The target was a CheW-like domain-containing protein from Desulfitobacteriaceae, possibly a single domain of the full protein.

Target sequence: MKQYIEFTLGHESYAIGIGYVREIIKPIKITKLVGAPEFIKGVSKVRNEVITIIDLHQKFNIDSAFCETGESRIIILDFNSENVGLIVDNVVEILESENLESLSSIIHFEIISEIVKLEDRIIPIMNLERLFSNEVTQWLNSE

Starting minibinder, 71 residues: MTLREEIREALKRKRRPFTFDGDEDDGRRYQVLRDPEDGEINLLIRPADDPNSRILEFFRGRTVEEVIALI

Modelled complex:
Amino acid sequence: MKQYIEFTLGHESYAIGIGYVREIIKPIKITKLVGAPEFIKGVSKVRNEVITIIDLHQKFNIDSAFCETGESRIIILDFNSENVGLIVDNVVEILESENLESLSSIIHFEIISEIVKLEDRIIPIMNLERLFSNEVTQWLNSE
Amino acid sequence: MTLREEIREALKRKRRPFTFDGDEDDGRRYQVLRDPEDGEINLLIRPADDPNSRILEFFRGRTVEEVIALI
Repeated sequence: MKQYIEFTLGHESYAIGIGYVREIIKPIKITKLVGAPEFIKGVSKVRNEVITIIDLHQKFNIDSAFCETGESRIIILDFNSENVGLIVDNVVEILESENLESLSSIIHFEIISEIVKLEDRIIPIMNLERLFSNEVTQWLNSE
Repeated sequence: MTLREEIREALKRKRRPFTFDGDEDDGRRYQVLRDPEDGEINLLIRPADDPNSRILEFFRGRTVEEVIALI
């Protein structure tokens, strides 16, 4: 049985494996960085750490830009011993499933490689290795 | 014994998941889960008045005192 955190970007649901999620918090002040790629929203100080905040709305071709509301959350991810924050529109639920399917032959999404099949719906799973490959990882590691 | 002290003792003794609500003014339901590999605490927070409600906050791998500080 694997567990996932379900969240939304716009009206679309996505999932991340719970083992990558350190915590989920309310949005805090994000300091913009001059010259950063568009998906880098900025940095925030979480306790004693400076955390890079990523916004994937444009990368996932969501029709609306991120607009912070009372439902907005930051998902703090722990990937390869680095912490990054993902700003999302809502965090919905913890999903449990044994039914994973690969999408490598069906969909040309750089970041989505698997889905979780539930009885009434299908939810794409973010592949963090693909999300942070290449220039993203280089930028995050240069801090 | 205060609610906070009762929760601290429960966190030290119980290995099974348990749930509690905050004060009437808090409006939050706290769910305590234990990681089977290292025994650390995962804390999930939801609105108390909606059992199928969204997740407000989540904290993975916390100690007893870290959980008490979040309540």

The site lay mostly on the target's strands, around R22 to I25 and N90 to E96, and mixed hydrophobic side chains with charged ones. All structures and outcomes here came from computation rather than from an assay. The starting binder could not be placed reliably on the target. Each variant was made from the best design so far and compared with it, and its mutations were kept only if it ranked better.

## Variant 1

Changing I to Y at position 55 and R to M at position 62, both in loops, with E to M at position 57 in strand 4, ranked worse. Neither design had a dependable pose, so contacts could not explain the drop.

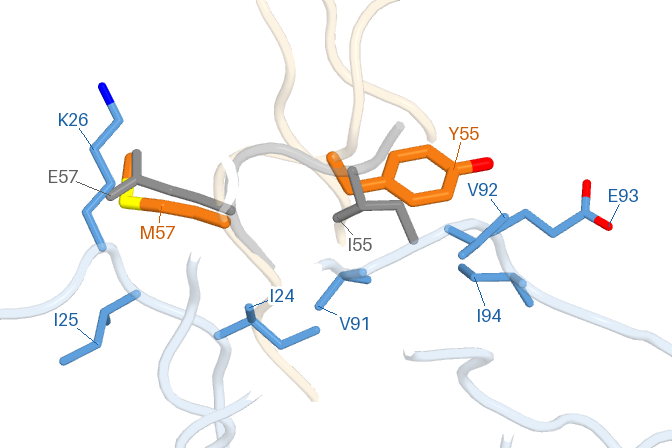
I to Y at position 55 and E to M at position 57 near target I24 to K26 and V91 to I94, with old side chains gray, new ones orange and target residues blue. Dashes in these pictures mark polar contacts in a single prediction; the discussion ignores those that don't recur across predictions.

## Variant 2

N to W at position 42, in strand 3, ranked better and was kept. The binder now took a definite position, with W42 against target Q3 and I18. The broad indole ring probably covered nonpolar surface that a small, polar asparagine could not.

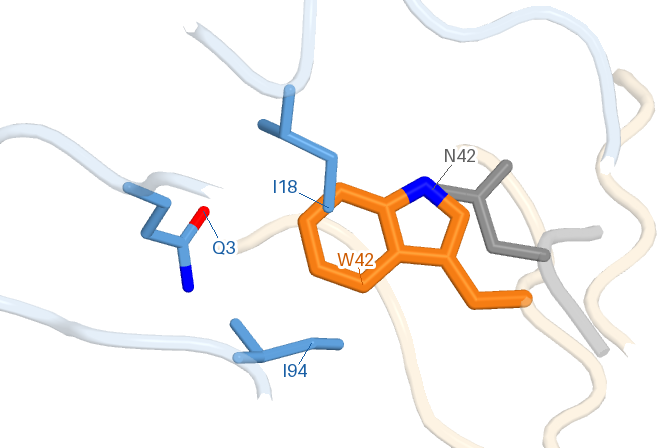
N to W at position 42, with target Q3, I18 and I94.

## Variant 3

W to S at position 42, E to T at position 57 and A to L at position 69, in helix 2, together ranked worse. The pose became uncertain again. Binder E57 had only grazed target I24 to K26, and A69 had only grazed target R47, so losing the tryptophan's contact was the likeliest cause.

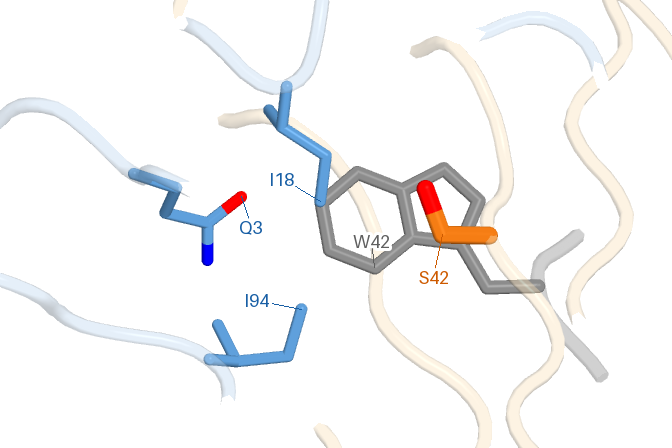
W to S at position 42, with target Q3, I18 and I94.

## Variant 4

The combination of R to N at position 46 in strand 3, I to M at position 55 and F to H at position 59 in strand 4 ranked far worse. Binder R46 had formed a salt bridge with target E93, and binder F59 had rested on target E23 and I25. Binder I55 had lain along target V91 to E93, hydrogen bonded backbone to backbone with V91. No reliable pose remained, perhaps because charge pairing and hydrophobic contact were disturbed together.

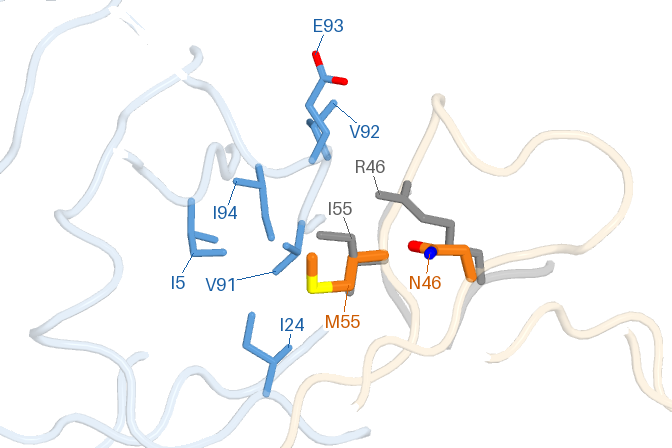
I to M at position 55 and R to N at position 46, with target I5, I24 and V91 to I94.

## Variant 5

With L to Y at position 44 in strand 3, R to M at position 46 and S to Y at loop position 53, the design ranked far worse. Its placement was unresolved. Binder L44 had sat against target I94, where tyrosine may have been too bulky, and methionine had no charge to offer target E93. Binder S53 had only brushed target N90 and V92.

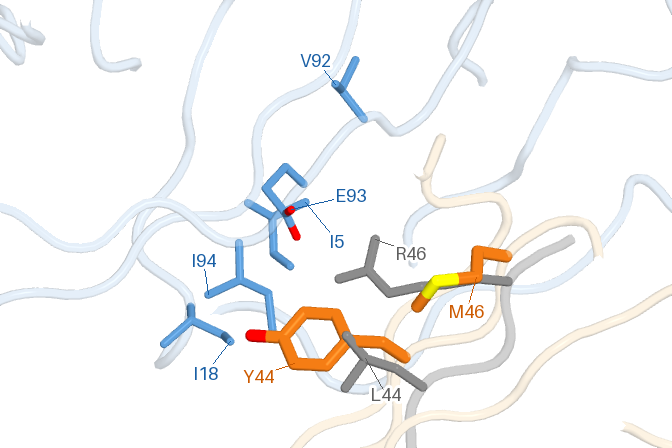
L to Y at position 44 and R to M at position 46, laid onto the earlier pose, with target I5, I18 and V92 to I94.

## Variant 6

On its own, S to G at position 53 ranked worse. Serine's faint contact with target N90 and V92 hardly explained why the pose became uncertain. Glycine may have loosened the loop leading to binder I55.

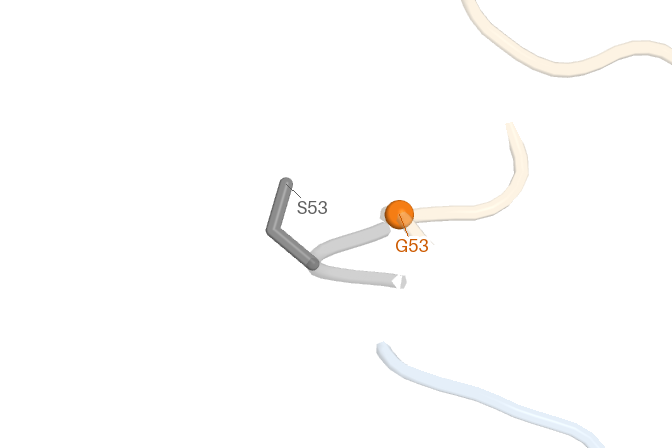
S to G at position 53, with no target residue close enough to draw.

## Variant 7

L to Y at position 70, in helix 2, ranked worse. The leucine had leaned on target R47 and hydrogen bonded to it through its own backbone. The variant could not be placed reliably, suggesting that the larger ring fitted poorly at this end of the helix.

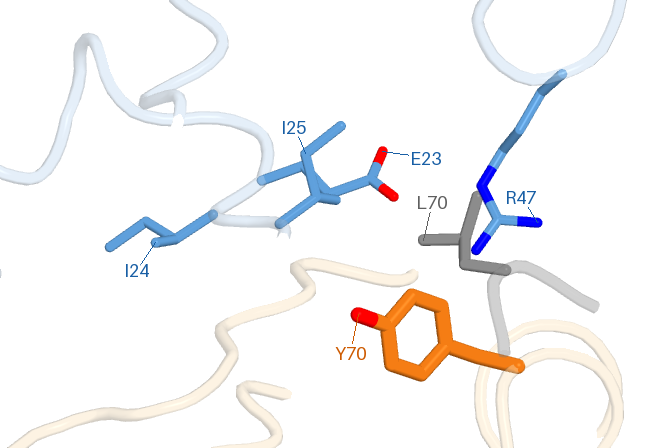
L to Y at position 70, with target E23 to I25 and R47.

## Variant 8

Pairing R to A at position 46 with L to F at position 56, in strand 4, ranked far worse. No clear pose emerged. Alanine could not replace the salt bridge to target E93. Binder L56 had bonded to target R73 through its backbone, which phenylalanine could in principle also do, so the missing arginine was the stronger suspect.

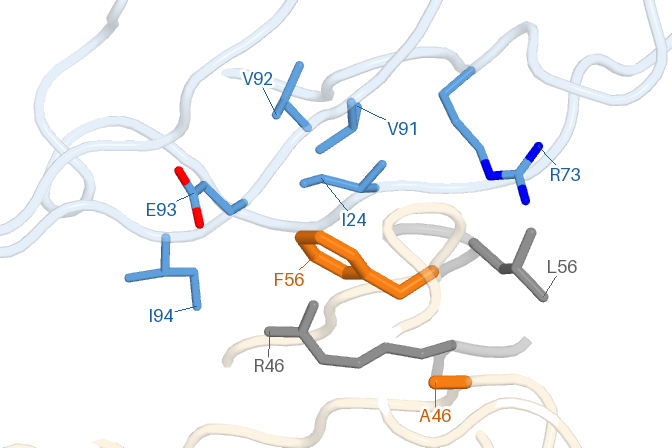
L to F at position 56 and R to A at position 46, with target I24, R73 and V91 to I94.

## Variant 9

R to L at loop position 15, R to Q at position 46 and I to D at position 55 ranked far worse. The binder's placement was again uncertain. Its R15 had made no lasting target contact, but glutamine removed the charge facing target E93, and aspartate put an acid where isoleucine had touched that same glutamate. Both changes plausibly hurt.

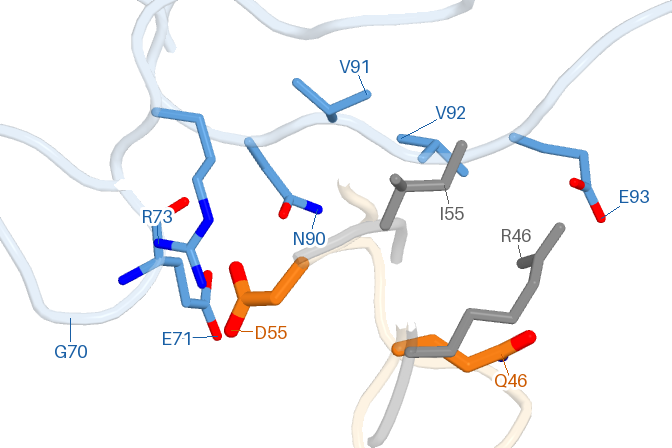
I to D at position 55 and R to Q at position 46, laid onto the earlier pose, with target E71, R73 and N90 to E93.

## Variant 10

Two mutations in strand 4, L to D at position 56 and F to Y at position 59, ranked far better and were carried forward. Binder D56 kept the backbone hydrogen bond to target R73 and added close contact and a salt bridge with it. Binder Y59 covered target E23 and I25 as phenylalanine had, while binder I55 lost its contact with target V92. The new charge pair was the likelier source of the gain, though neither mutation was tried alone.

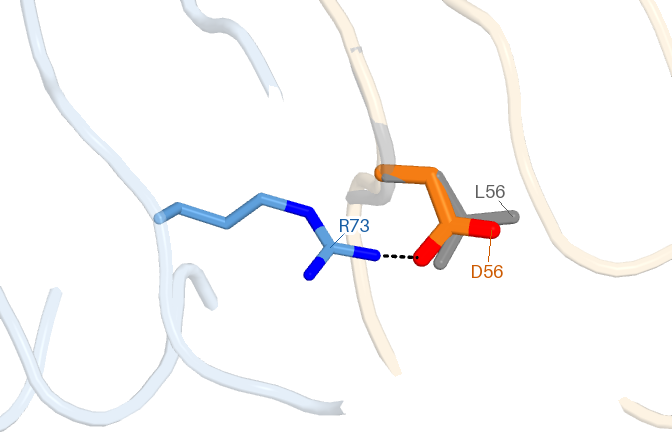
L to D at position 56, with target R73.

## Variant 11

E to K at position 24 and D to P at position 26, both in a loop, plus L to Q at position 33 in strand 2, ranked better. All three were kept. None of these positions consistently touched the target before or after, and binder R60 and L70 stopped resting on target R22 and R47, respectively. The contacts did not explain the improvement.

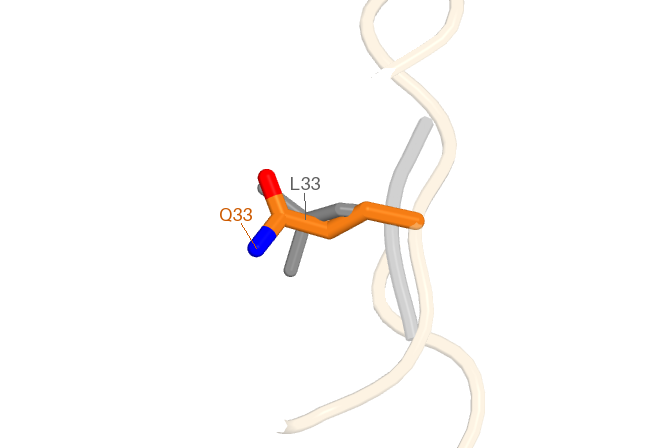
L to Q at position 33, with no target residue close enough to draw.

## Variant 12

A variant carrying E to D at loop position 37, with E to R at position 57 and F to V at position 58 in strand 4, ranked far worse. It had no settled pose. Binder F58 had nestled against target I18, V21 and I24, its backbone bonded to that of I24, and valine was probably too small to fill that space. Arginine may also have been repelled by target K26, which binder E57 had grazed. Binder E37 had only brushed target M1.

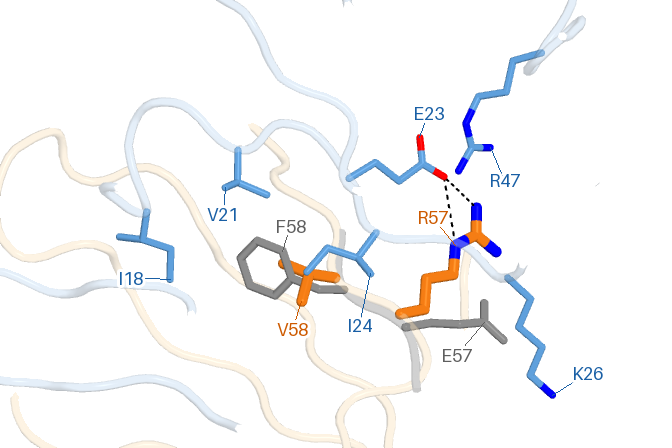
F to V at position 58 and E to R at position 57, with target I18, V21, I24 and K26.

## Variant 13

R to Y at position 46, F to W at position 58 and R to W at position 62 ranked far worse. Binder W58 kept the backbone bond to target I24 and spread across target I18 and V21 to I24. Elsewhere, binder R54 gained a salt bridge to target E71, and binder I55 reached target I24. However, the salt bridges from binder R46 to target E93 and from binder R62 to target E23 vanished, which probably outweighed the added contact.

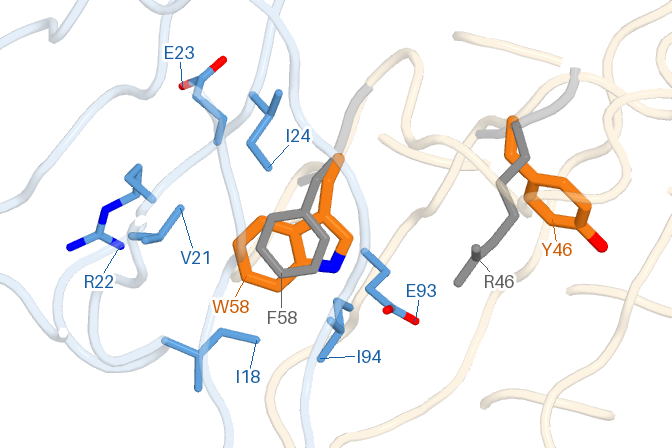
F to W at position 58 and R to Y at position 46, with target I18, V21 to I24, E93 and I94.

## Variant 14

The design ranked far worse with E to V at position 37, D to G at position 56 and F to Y at position 58. Its pose was unreliable. Glycine gave up the salt bridge to target R73 and may have weakened the strand, while tyrosine brought a hydroxyl to a ring that had faced hydrophobic target I18, V21 and I24. Either seemed more important than binder E37's marginal contact with target M1.

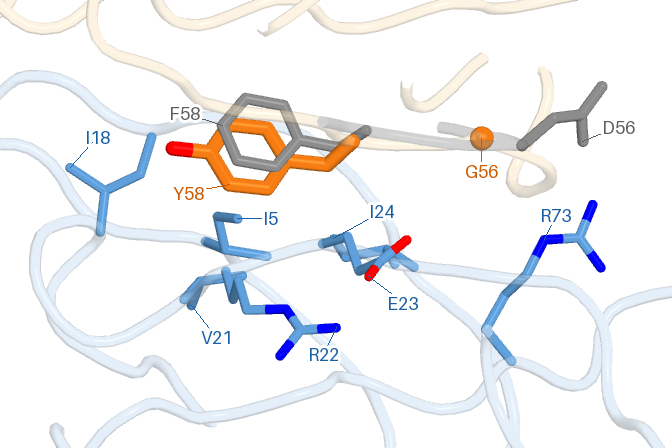
F to Y at position 58 and D to G at position 56, with target I18, V21 to I24 and R73.

## Variant 15

Q to K at position 31, in strand 2, with L to R at position 70 ranked worse. Neither position had been in steady contact with the target, and K31 stayed out of the interface. Binder R70 formed a salt bridge with target E23 and a backbone hydrogen bond to target R47, but it also pressed against target R22 and R47. Repulsion among these arginines may have outweighed the new bonds.

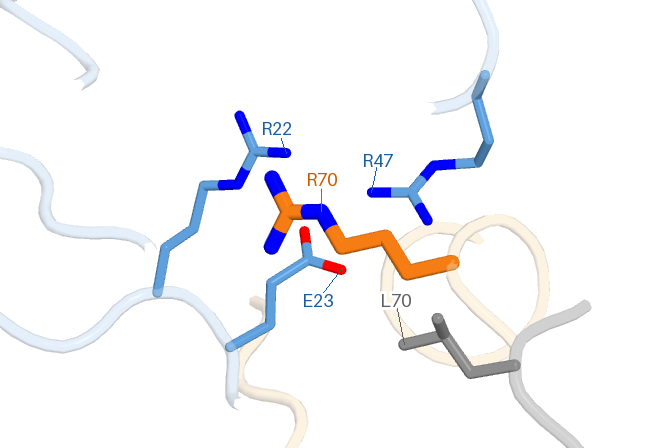
L to R at position 70, with the old binder laid onto the new pose beside target R22, E23 and R47.

## Variant 16

R to A at position 4 in helix 1, with P to A at position 17 and I to V at position 71 in loops, ranked better and became the best design so far. None of these residues held a target contact before or after. Elsewhere, binder R16 gained a salt bridge with target E96, and binder R54 and R60 settled against target E71 and R22, respectively. Removing the proline may have let neighboring R16 reorient, though that mutation was not isolated.

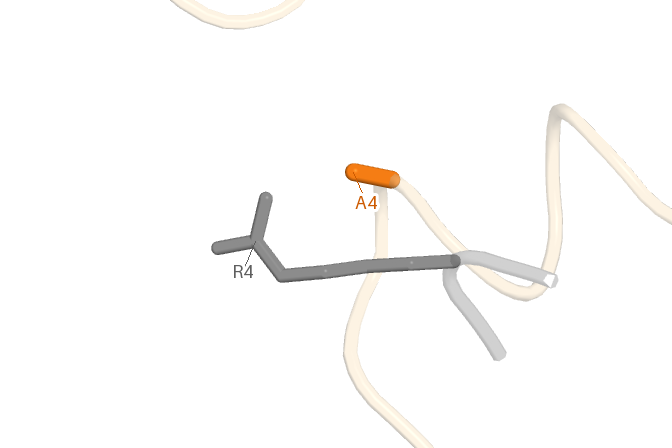
R to A at position 4, with the old binder laid onto the new pose and no target residue close enough to draw.

## Variant 17

The loop mutations D to S at position 49 and S to G at position 53 ranked far worse. Position 49 stayed off the target, while position 53 still brushed target V92 but no longer N90. Binder R16 lost its bridge to target E96, binder P36 left target Q3, and binder R28 moved away from the like charge of target K26. These scattered changes suggested an indirect effect, perhaps from a more flexible loop.

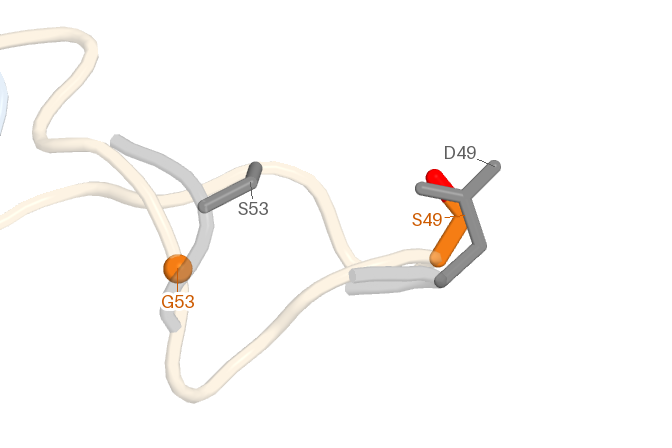
S to G at position 53 and D to S at position 49, with no target residue close enough to draw.

## Variant 18

Together, D to T at position 21 in strand 1, N to K at loop position 52 and I to E at position 68 in helix 2 ranked worse. Only K52 reached the target, skimming its E93. Binder R60 gained hydrogen bonds to the backbone of target G19 and R22, and lay against G19. Meanwhile, binder R16 lost its bridge to target E96, and binder D56 and F58 lost close packing with target R73 and E23, respectively. No single mutation could be blamed.

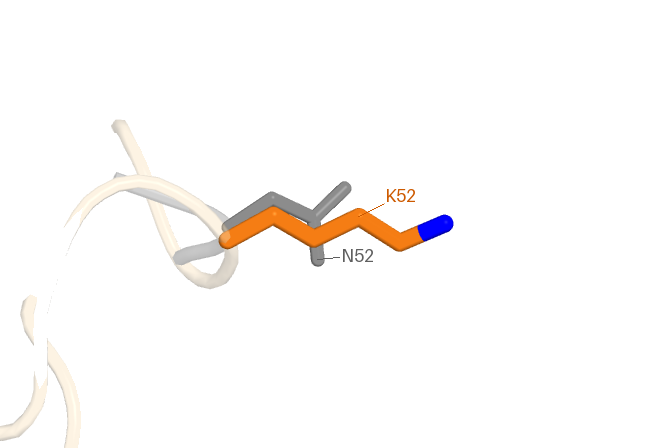
N to K at position 52, with no target residue close enough to draw.

## Variant 19

D to T at position 21, G to Y at position 61 in strand 4 and L to R at position 70 ranked worse. Binder L70 had by now returned to target R47, whereas none of the new side chains made a stable target contact. Losing that packing and the bridge from binder R16 to target E96 may have accounted for the drop.

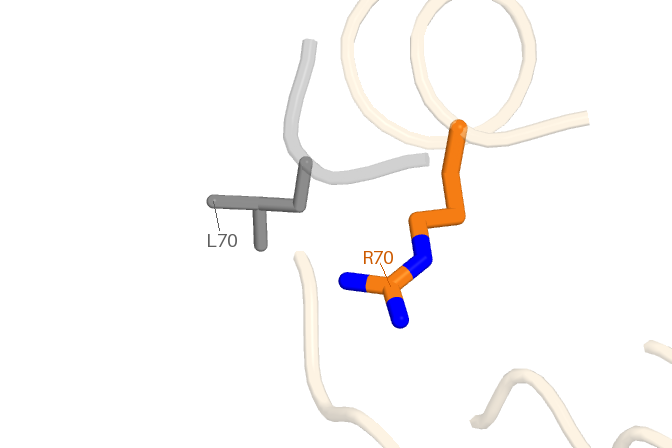
L to R at position 70, with the old binder laid onto the new pose and no target residue close enough to draw.

## The resulting design

Variant 16 was the best overall, combining its own mutations with those of variants 2, 10 and 11. It ranked far better than the start, and its interface was predicted with confidence.

Final sequence: MTLAEEIREALKRKRRAFTFDGDKDPGRRYQVQRDPEDGEIWLLIRPADDPNSRIDEFYRGRTVEEVIALV

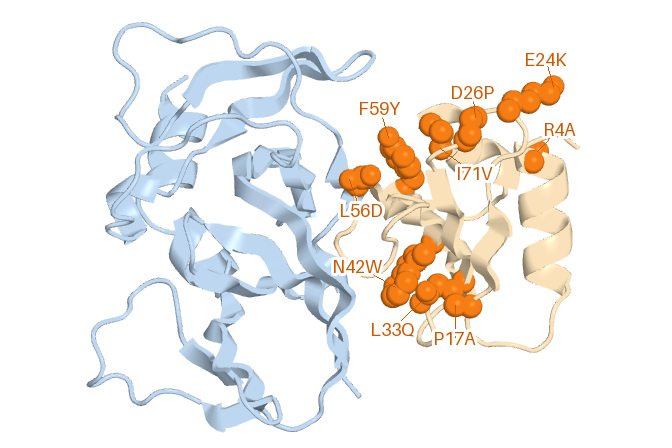
The whole final complex, with the target pale blue, the binder pale orange and side chains that differ from the start as orange spheres.

## What the predictions favored

The predictions favored an interface built around binder strands 3 and 4, with backbone hydrogen bonds from binder I55 to target V91 and from binder F58 to target I24. Hydrophobic side chains surrounded these bonds: binder W42 on target Q3, I18 and I94, binder L44 on target I94, binder F58 on target I18, V21 and I24, and binder Y59 on target I25. Only the tryptophan's benefit was shown by a single mutation.

They also favored complementary charges, chiefly binder R46 facing target E93 and binder D56 facing target R73, with binder R16 and R54 meeting target E96 and E71. Every variant that replaced binder R46 or F58 ranked far worse, although each carried other mutations too. The predictions argued against glycine at binder position 53 and against tyrosine or arginine in place of binder L70, and extra aromatic contact did not appear to make up for lost salt bridges.